# Side-chain replacements in a minibinder against MecI

The target is the methicillin resistance regulatory protein MecI from Planctomycetota, possibly a single domain of it. Its binding site is largely helical and mixes nonpolar patches with charged residues.

Target sequence: MTRKTNNRVELTKCEAEVMEVVWDRQCVTVNDVVDSIDRNLAYTTVLTTMRILEDKGIVARGEKIGRALTYTAKVSRDQVRAGMLRALTDQLFGGSARSLVLSLIQSEAVSIDDIEAVKHAAAQLDDGQRGL

Starting minibinder, 90 residues: SFQADLDEAAREAGLTGDGDRLGNLAYFVIKTTYEDLAAAVRRTARRRARRTSSGRTRRRIARQARTLESLIGRLLIKIFRHLMKPIRAQ

Predicted starting complex, target first:
């Protein structure tokens, strides 16, 4: 039985760039990724990154298209984000979500006015859903 | 735009290449959270725009969606800057 740990889903910058293509296109070859990433990454760099992602269980090989291997995501963007947030919380706040929340409140980096503005704008957009 | 503002905030916080692990984690979390929330806002706006034949009402819905996306983006950039403080203070 494979036991999942929350901290195993953490991407490097290059891995994240590759995964954004995989999530967006859902089924890709290495060349698809090379062609999609704005910066000029070598084919061998993307191939190596894809193999690392496969070894981490983040992507799986799919059916071939011609002679080219395809890759699909085994984990969602949401799962990866949760794991990376967990890694931040562990490193910066001792794994305590309470400490993270307390830090936001005490710092005044985010004010009540900020939250109320978002709430009011969301309510305005939602207003058209009333039946009558 | 949000992406331009996030990249400026990252530059101001000293976020550089692959070697800045914690900074890159914070950047990824904030960026993907905005993208998902903005997509949800746009889906809601499109659904409502289809329920009206009024061009004026469609334009109002579009403005409301842009306002909400902007407010969400500004909030997330404030949170990003807050997260970068302890990362830089190491």
């Amino acid at each position: 039985m494979t036991r999942k740990t929350n901290n195993r889903v953490e991407l490097t910058k290059c891995e994240a760039e590759v995964m954004e293509v995989v999530w967006d296109r859902q089924c890709v070859t290495v060349n698809d990724v090379v062609d999609s990433i704005d910066r000029n990454l070598a084919y061998t760099t993307v191939l190596t990154t894809m193999r690392i992602l496969e070894d981490k269980g983040i992507v799986a090989r799919g059916e071939k298209i011609g002679r080219a291997l395809t890759y699909t995501a085994k984990v969602s963007r949401d799962q990866v984000r949760a794991g990376m947030l967990r890694a931040l919380t562990d490193q910066l706040f001792g794994g305590s979500a309470r400490s993270l929340v307390l830090s936001l409140i005490q710092s005044e980096a985010v004010s009540i006015d900020d939250i109320e503005a978002v709430k009011h704008a969301a309510a305005q957009l939602d207003d058209g859903q009333r039946g009558l | 735009s949000f992406q331009a503002d996030l990249d400026e905030a990252a530059r101001e916080a000293g976020l550089t290449g692959d070697g800045d692990r914690l900074g890159n984690l914070a950047y990824f979390v904030i960026k993907t959270t905005y993208e998902d929330l903005a997509a949800a806002v746009r889906r809601t706006a499109r659904r409502r725009a289809r329920r009206t034949s009024s061009g004026r009402t469609r334009r109002r819905i579009a403005r409301q969606a842009r306002t909400l996306e902007s407010l969400i983006g500004r909030l997330l950039i404030k949170i990003f800057r807050h997260l970068m403080k302890p990362i830089r203070a190491q």

The binder's second helix runs past target E10, crosses the stretch from R77 to Q91 and reaches L125. Its third helix meets target L92 and the stretch from S103 to A122. All structures and binding effects described here are computational predictions, not measurements. Each round modifies the template, meaning the best design so far.

## The two contact helices

Round 1 introduces L22N+H82Q, and predicted affinity decreases sharply. In the template, binder L22 rests against target L88 and Q91, while binder H82 hydrogen bonds to target S103 and S107. The variant has no reliable pose, so the loss of leucine's nonpolar surface or histidine's ring is only a possible explanation.

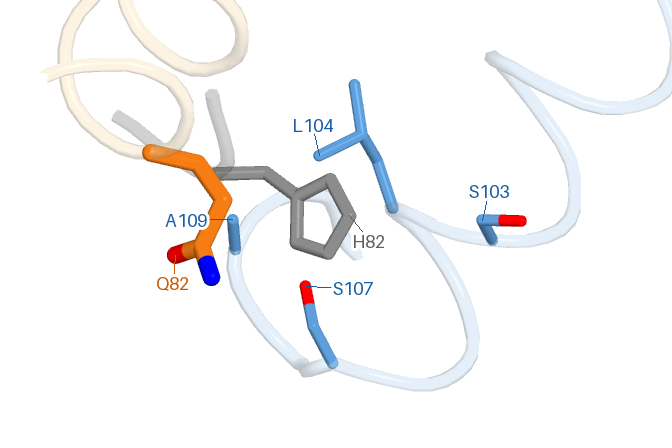
H82Q beside target S103, L104, S107 and A109, with the old side chain gray, the new one orange and target residues blue. Here and below, any dashes link polar atoms that lie close in one sampled model; the text follows the consensus of the predictions, so the two can differ.

In round 2, F28L+R48D+A65S scores below the template. The smaller leucine at binder position 28 keeps target A16 and M84 but trades W23, V80 and R81 for L11 and T12. Binder D48 loses arginine's hydrogen bond to the target L125 backbone, and position 65 still only grazes that residue. Either lost interaction could contribute.

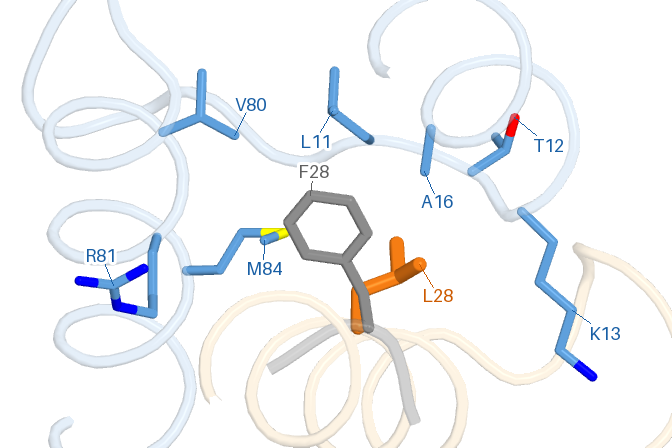
F28L among target L11, T12, A16, V80, R81 and M84.

With N24H+V41I in round 3, the modelled interaction gets stronger, and both replacements are kept. Binder H24 lies against target K13, which asparagine scarcely reached, and binder I72 gains contact with target V118. Position 41 remains marginal to target L125. The ring's broader surface may explain the gain, although neither replacement is tested alone.

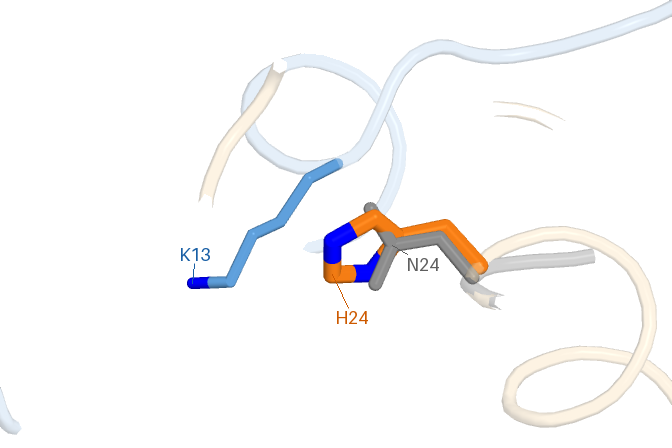
N24H beside target K13.

## Charged contacts and their neighbours

H24D+K78Y, in round 4, is expected to reduce affinity greatly. No dependable pose emerges, but the replacements remove both the ring lying on target K13 and the lysine, on the third helix, that forms a salt bridge with target D114. Neutral tyrosine cannot supply that charge pairing.

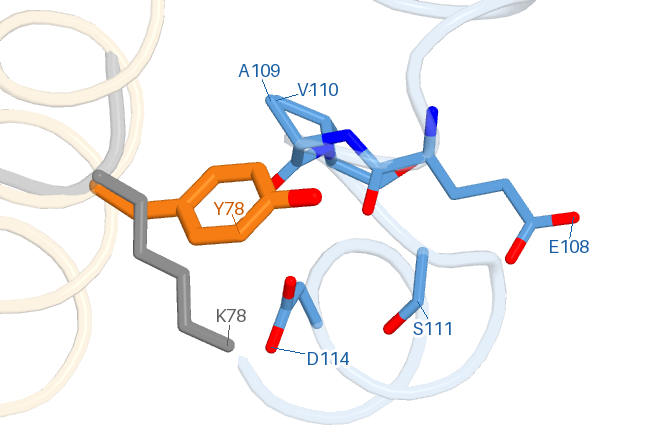
K78Y overlaid on the template's pose, near target E108, V110 and D114.

Round 5 tests R48L+L75Y, which scores far below the template and cannot be placed with confidence. Leucine cannot reproduce the side-chain hydrogen bond from binder R48 to the target L125 backbone. Tyrosine, meanwhile, may be too bulky where binder L75 meets target V110.

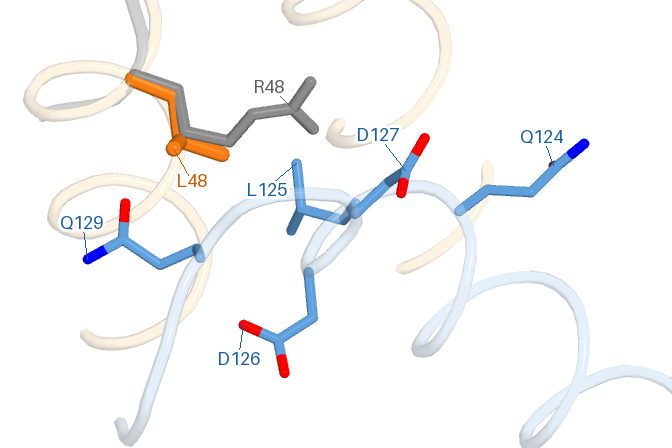
R48L overlaid on the template's pose, near target Q124, L125 and D127.

For R21K+K78H in round 6, predicted affinity decreases steeply. The original residues form salt bridges with target E10 and D114, respectively. Lysine retains the charge with less reach, and histidine is mostly neutral, so both pairings may suffer, though the pose is too uncertain to tell.

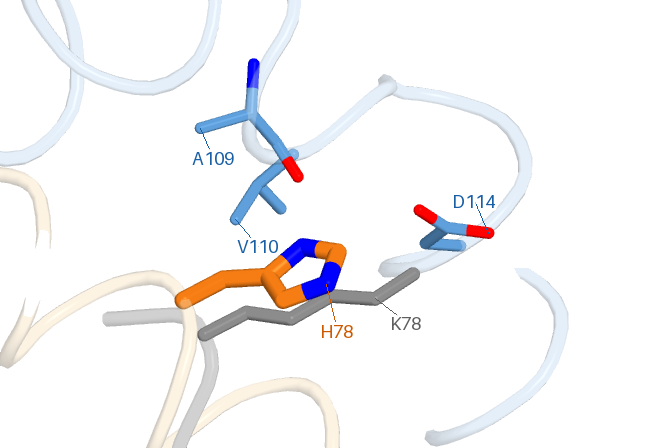
K78H beside target A109, V110 and D114.

## Along the second helix

Round 7 brings L15D+A26L, which is expected to enhance affinity and becomes the template. Binder position 15, in a loop, has no stable target contact before or after. At position 26, leucine offers target L88 more nonpolar surface than alanine, a plausible but unisolated cause. Elsewhere, binder L83 gains contact with target L104, while binder P86 loosens from target L92.

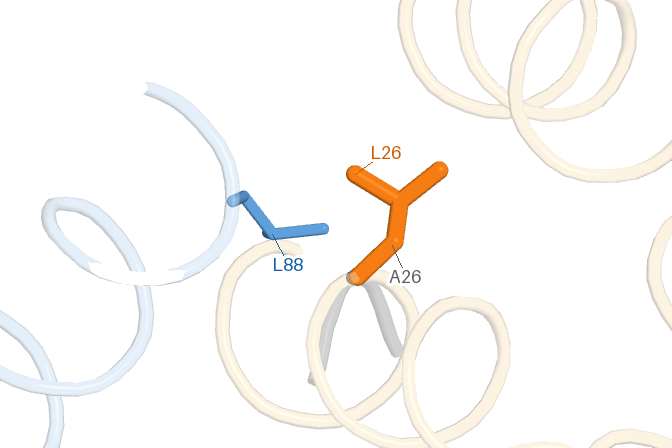
A26L beside target L88.

In round 8, D18Y+L22Q makes the modelled interaction much weaker. Binder loop position 18 loses its faint contact with target K13. Binder Q22 still meets target L88 and Q91 and even adds a hydrogen bond to the latter. These contacts do not readily explain the decline, although burying a polar amide against leucine may be costly.

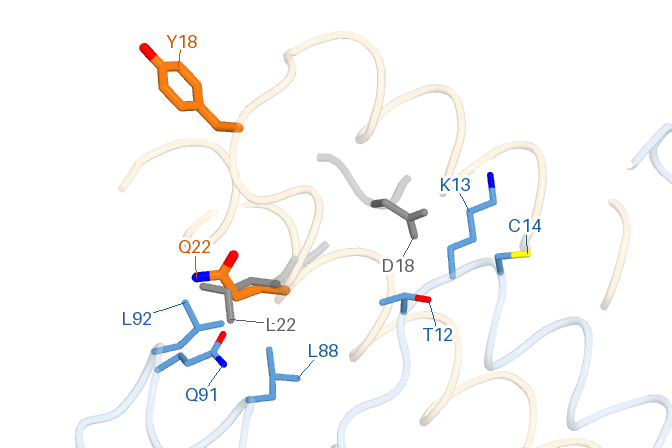
L22Q and D18Y with target K13, L88, Q91 and L92.

L37M+T44I leaves predicted affinity about the same in round 9, and the template stays. Binder position 37 remains without steady target contact, and isoleucine meets target L125 as threonine did. Binder H24 loses a hydrogen bond to the target K13 backbone, with no evident net penalty.

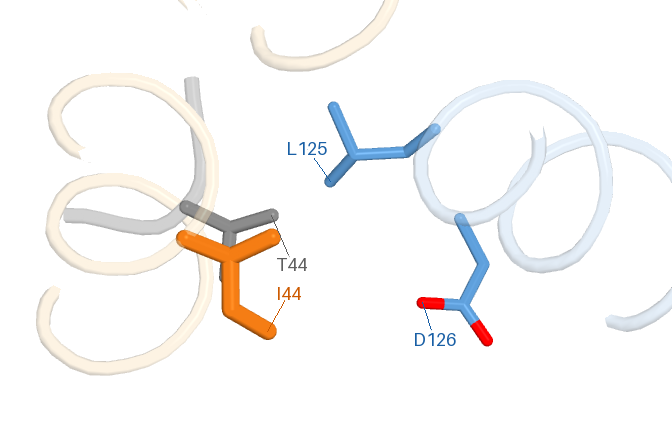
T44I beside target L125 and D126.

Round 10 combines K31R+T32S+I87F and scores far below the template, with no trustworthy pose. Beforehand, binder K31 only brushes target E20, binder T32 contacts target R77 and hydrogen bonds to R81, and binder I87 rests on target L92. Serine's missing methyl group or phenylalanine's bulk could disturb this fit.

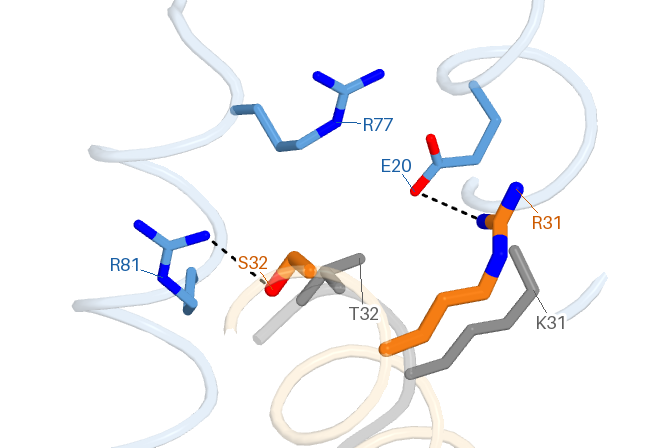
T32S and K31R near target E20, R77 and R81.

## The nonpolar patches

With R48A+L75Y in round 11, predicted affinity decreases sharply and the pose is unresolved. In the template, binder R48 now hydrogen bonds to the backbone of target Q124 and L125, and binder L75 contacts target V110 and D114. Alanine cannot make those bonds, but as in round 5, its effect cannot be separated from that of tyrosine.

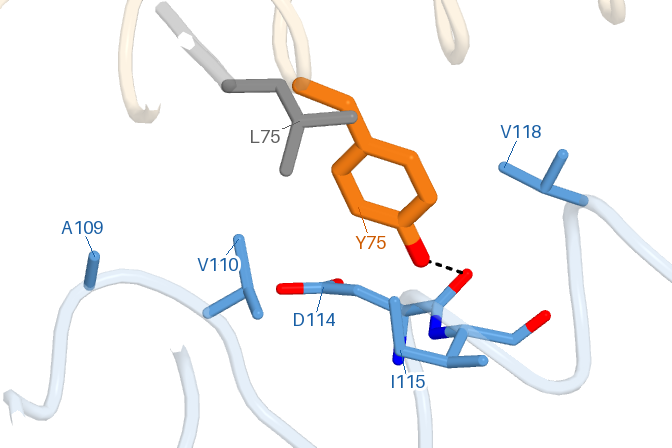
L75Y among target V110, D114, I115 and V118.

Round 12, L25F+R48L, gives a much weaker modelled interaction and no reliable placement. Binder L25 ordinarily fits against target E10, M84 and L88, where a rigid ring may be crowded. The simultaneous loss of arginine's hydrogen bonds is another possible cause.

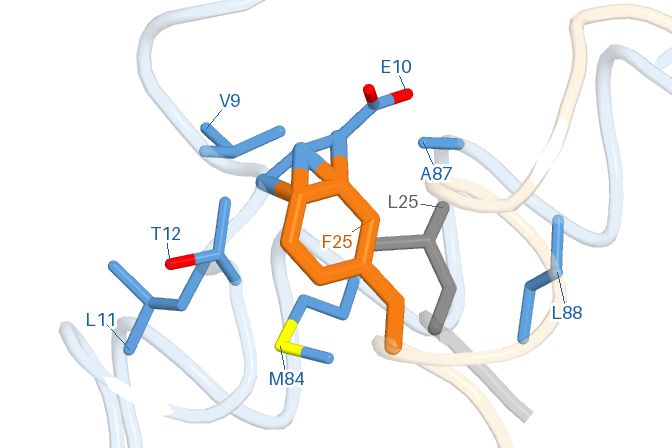
L25F among target E10, M84, A87 and L88.

In round 13, A4E+E12R+P86I increases predicted affinity, and all three are carried forward. Positions 4 and 12, on the binder's first helix, make no lasting target contact in either form. Binder I86 lies against target L92 and F93, whereas proline only skimmed L92. Added nonpolar contact and a more regular helix may both help, though the distant replacements could also contribute.

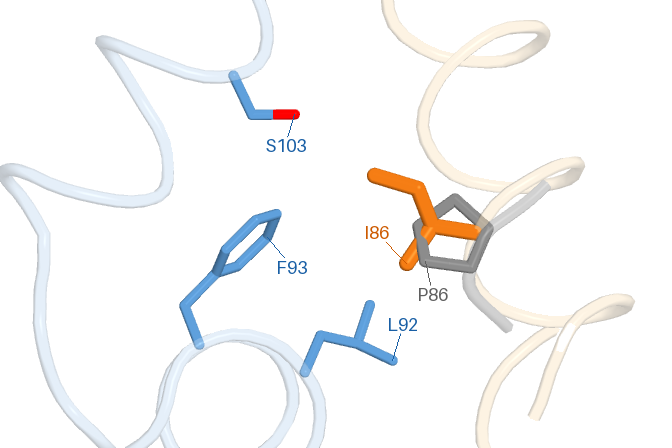
P86I near target L92, F93 and S103.

## Around target R81 and L104

L26M+T32Q+D36F, in round 14, is expected to reduce affinity greatly. Binder M26 still touches target L88, while Q32 exchanges threonine's hydrogen bonds with target R81 for bonds to target E20 and R77. Binder F36 contacts target D78 but forfeits aspartate's salt bridges with target R77 and R81. Losing those may outweigh any relief of repulsion from D78.

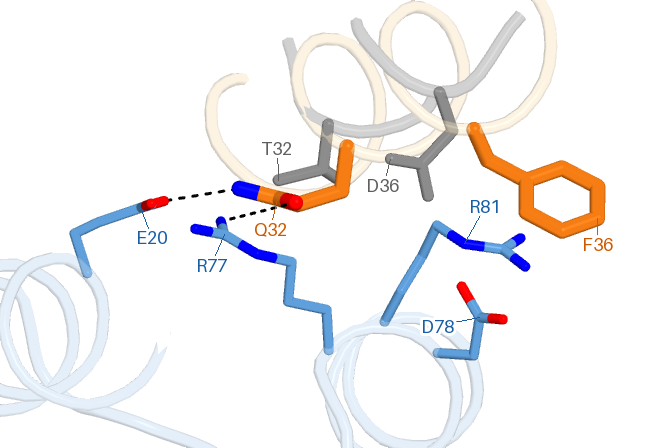
T32Q and D36F with target E20, R77, D78 and R81.

Round 15 introduces L25Y+L83K, and the modelled interaction gets far weaker, leaving the pose uncertain. Binder L83 had rested on target F93 and L104, a nonpolar surface probably ill suited to lysine's charge. Tyrosine at position 25 may crowd target M84 and L88, as suggested for phenylalanine.

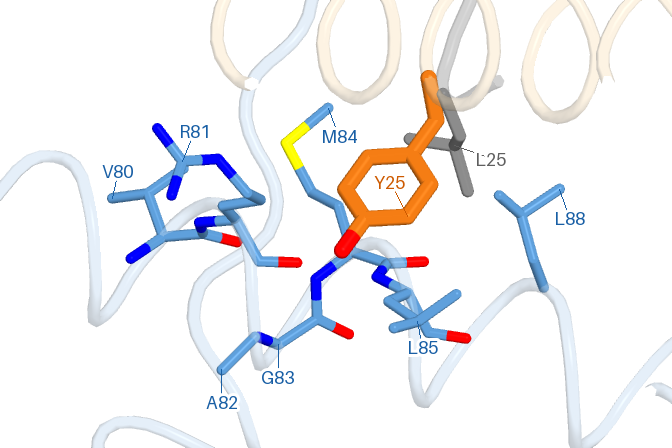
L25Y overlaid on the template's pose, near target R81, M84, L85 and L88.

V29L+L75E scores far below the template in round 16. Binder L29 retains target R81 and L85 but loses M84, and neighbouring binder F28 loses target V80 and R81, suggesting a disturbed fit. Binder E75 gives up target V110 and places a negative charge beside target D114, where repulsion is likely.

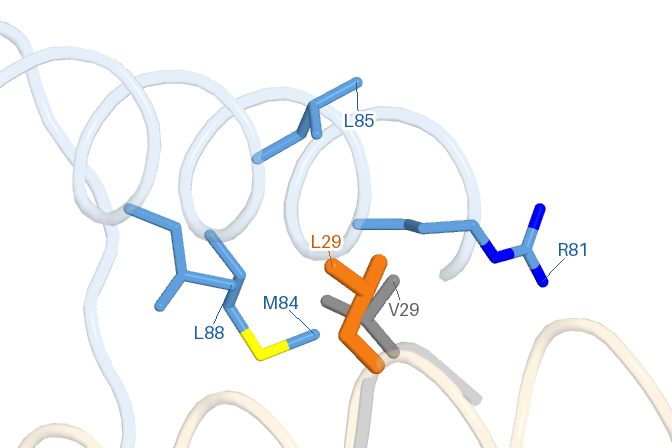
V29L among target R81, M84, L85 and L88.

With D36N+L83Q+Q90N in round 17, predicted affinity decreases steeply, and no convincing pose is found. The replacements neutralize the partner of target R77 and R81, make the residue facing target F93 and L104 polar, and shorten the terminal residue touching target L92. The first two echo rounds 14 and 15, but their separate effects are unknown.

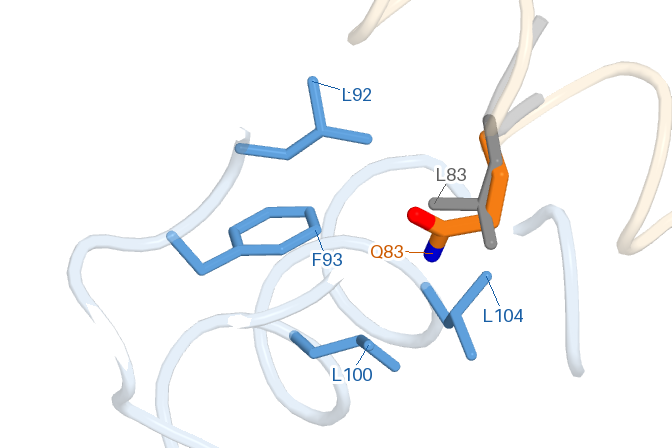
L83Q overlaid on the template's pose, near target L92, F93, L100 and L104.

## The interface as a whole

The best design is the template from round 13. It carries A4E+E12R+L15D+N24H+A26L+V41I+P86I, scores far above the starting design and has a confidently predicted interface.

Final sequence: SFQEDLDEAARRAGDTGDGDRLGHLLYFVIKTTYEDLAAAIRRTARRRARRTSSGRTRRRIARQARTLESLIGRLLIKIFRHLMKIIRAQ

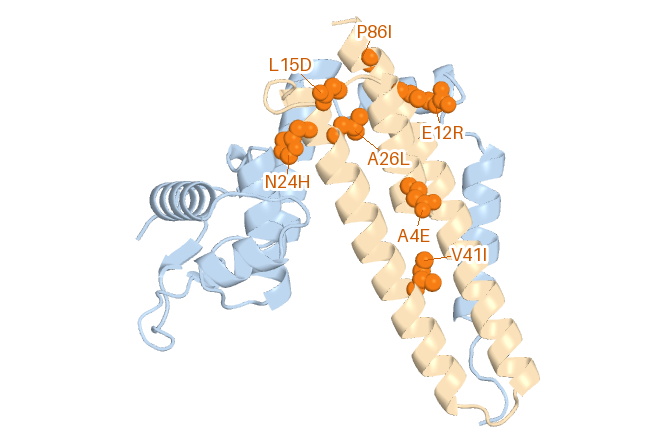
The final complex, with the target pale blue, the binder pale orange and side chains that differ from the start as orange spheres.

Because every round combines replacements, preferences at single positions are inferences. On the binder's second helix, the predictions favor nonpolar L22, L25, L26, F28 and V29 over the target surface around M84 and L88, with H24 against target K13. On the third helix, they favor binder L75 against target V110, and aliphatic L83, I86 and I87 over the patch formed by target L92, F93 and L104. Binder position 44 appears to accept threonine or isoleucine.

Around these patches, the predictions favor matched polar partners: binder R21 with target E10, binder T32 and D36 with target R77 and R81, and binder K78 with target D114. Binder R48 supplies hydrogen bonds to the target backbone at Q124 and L125, and binder H82 to target S103 and S107. The predictions argue against removing these partners, placing aromatic rings at binder positions 25 or 75, putting polar side chains at 22 or 83, or setting an acidic residue beside target D114.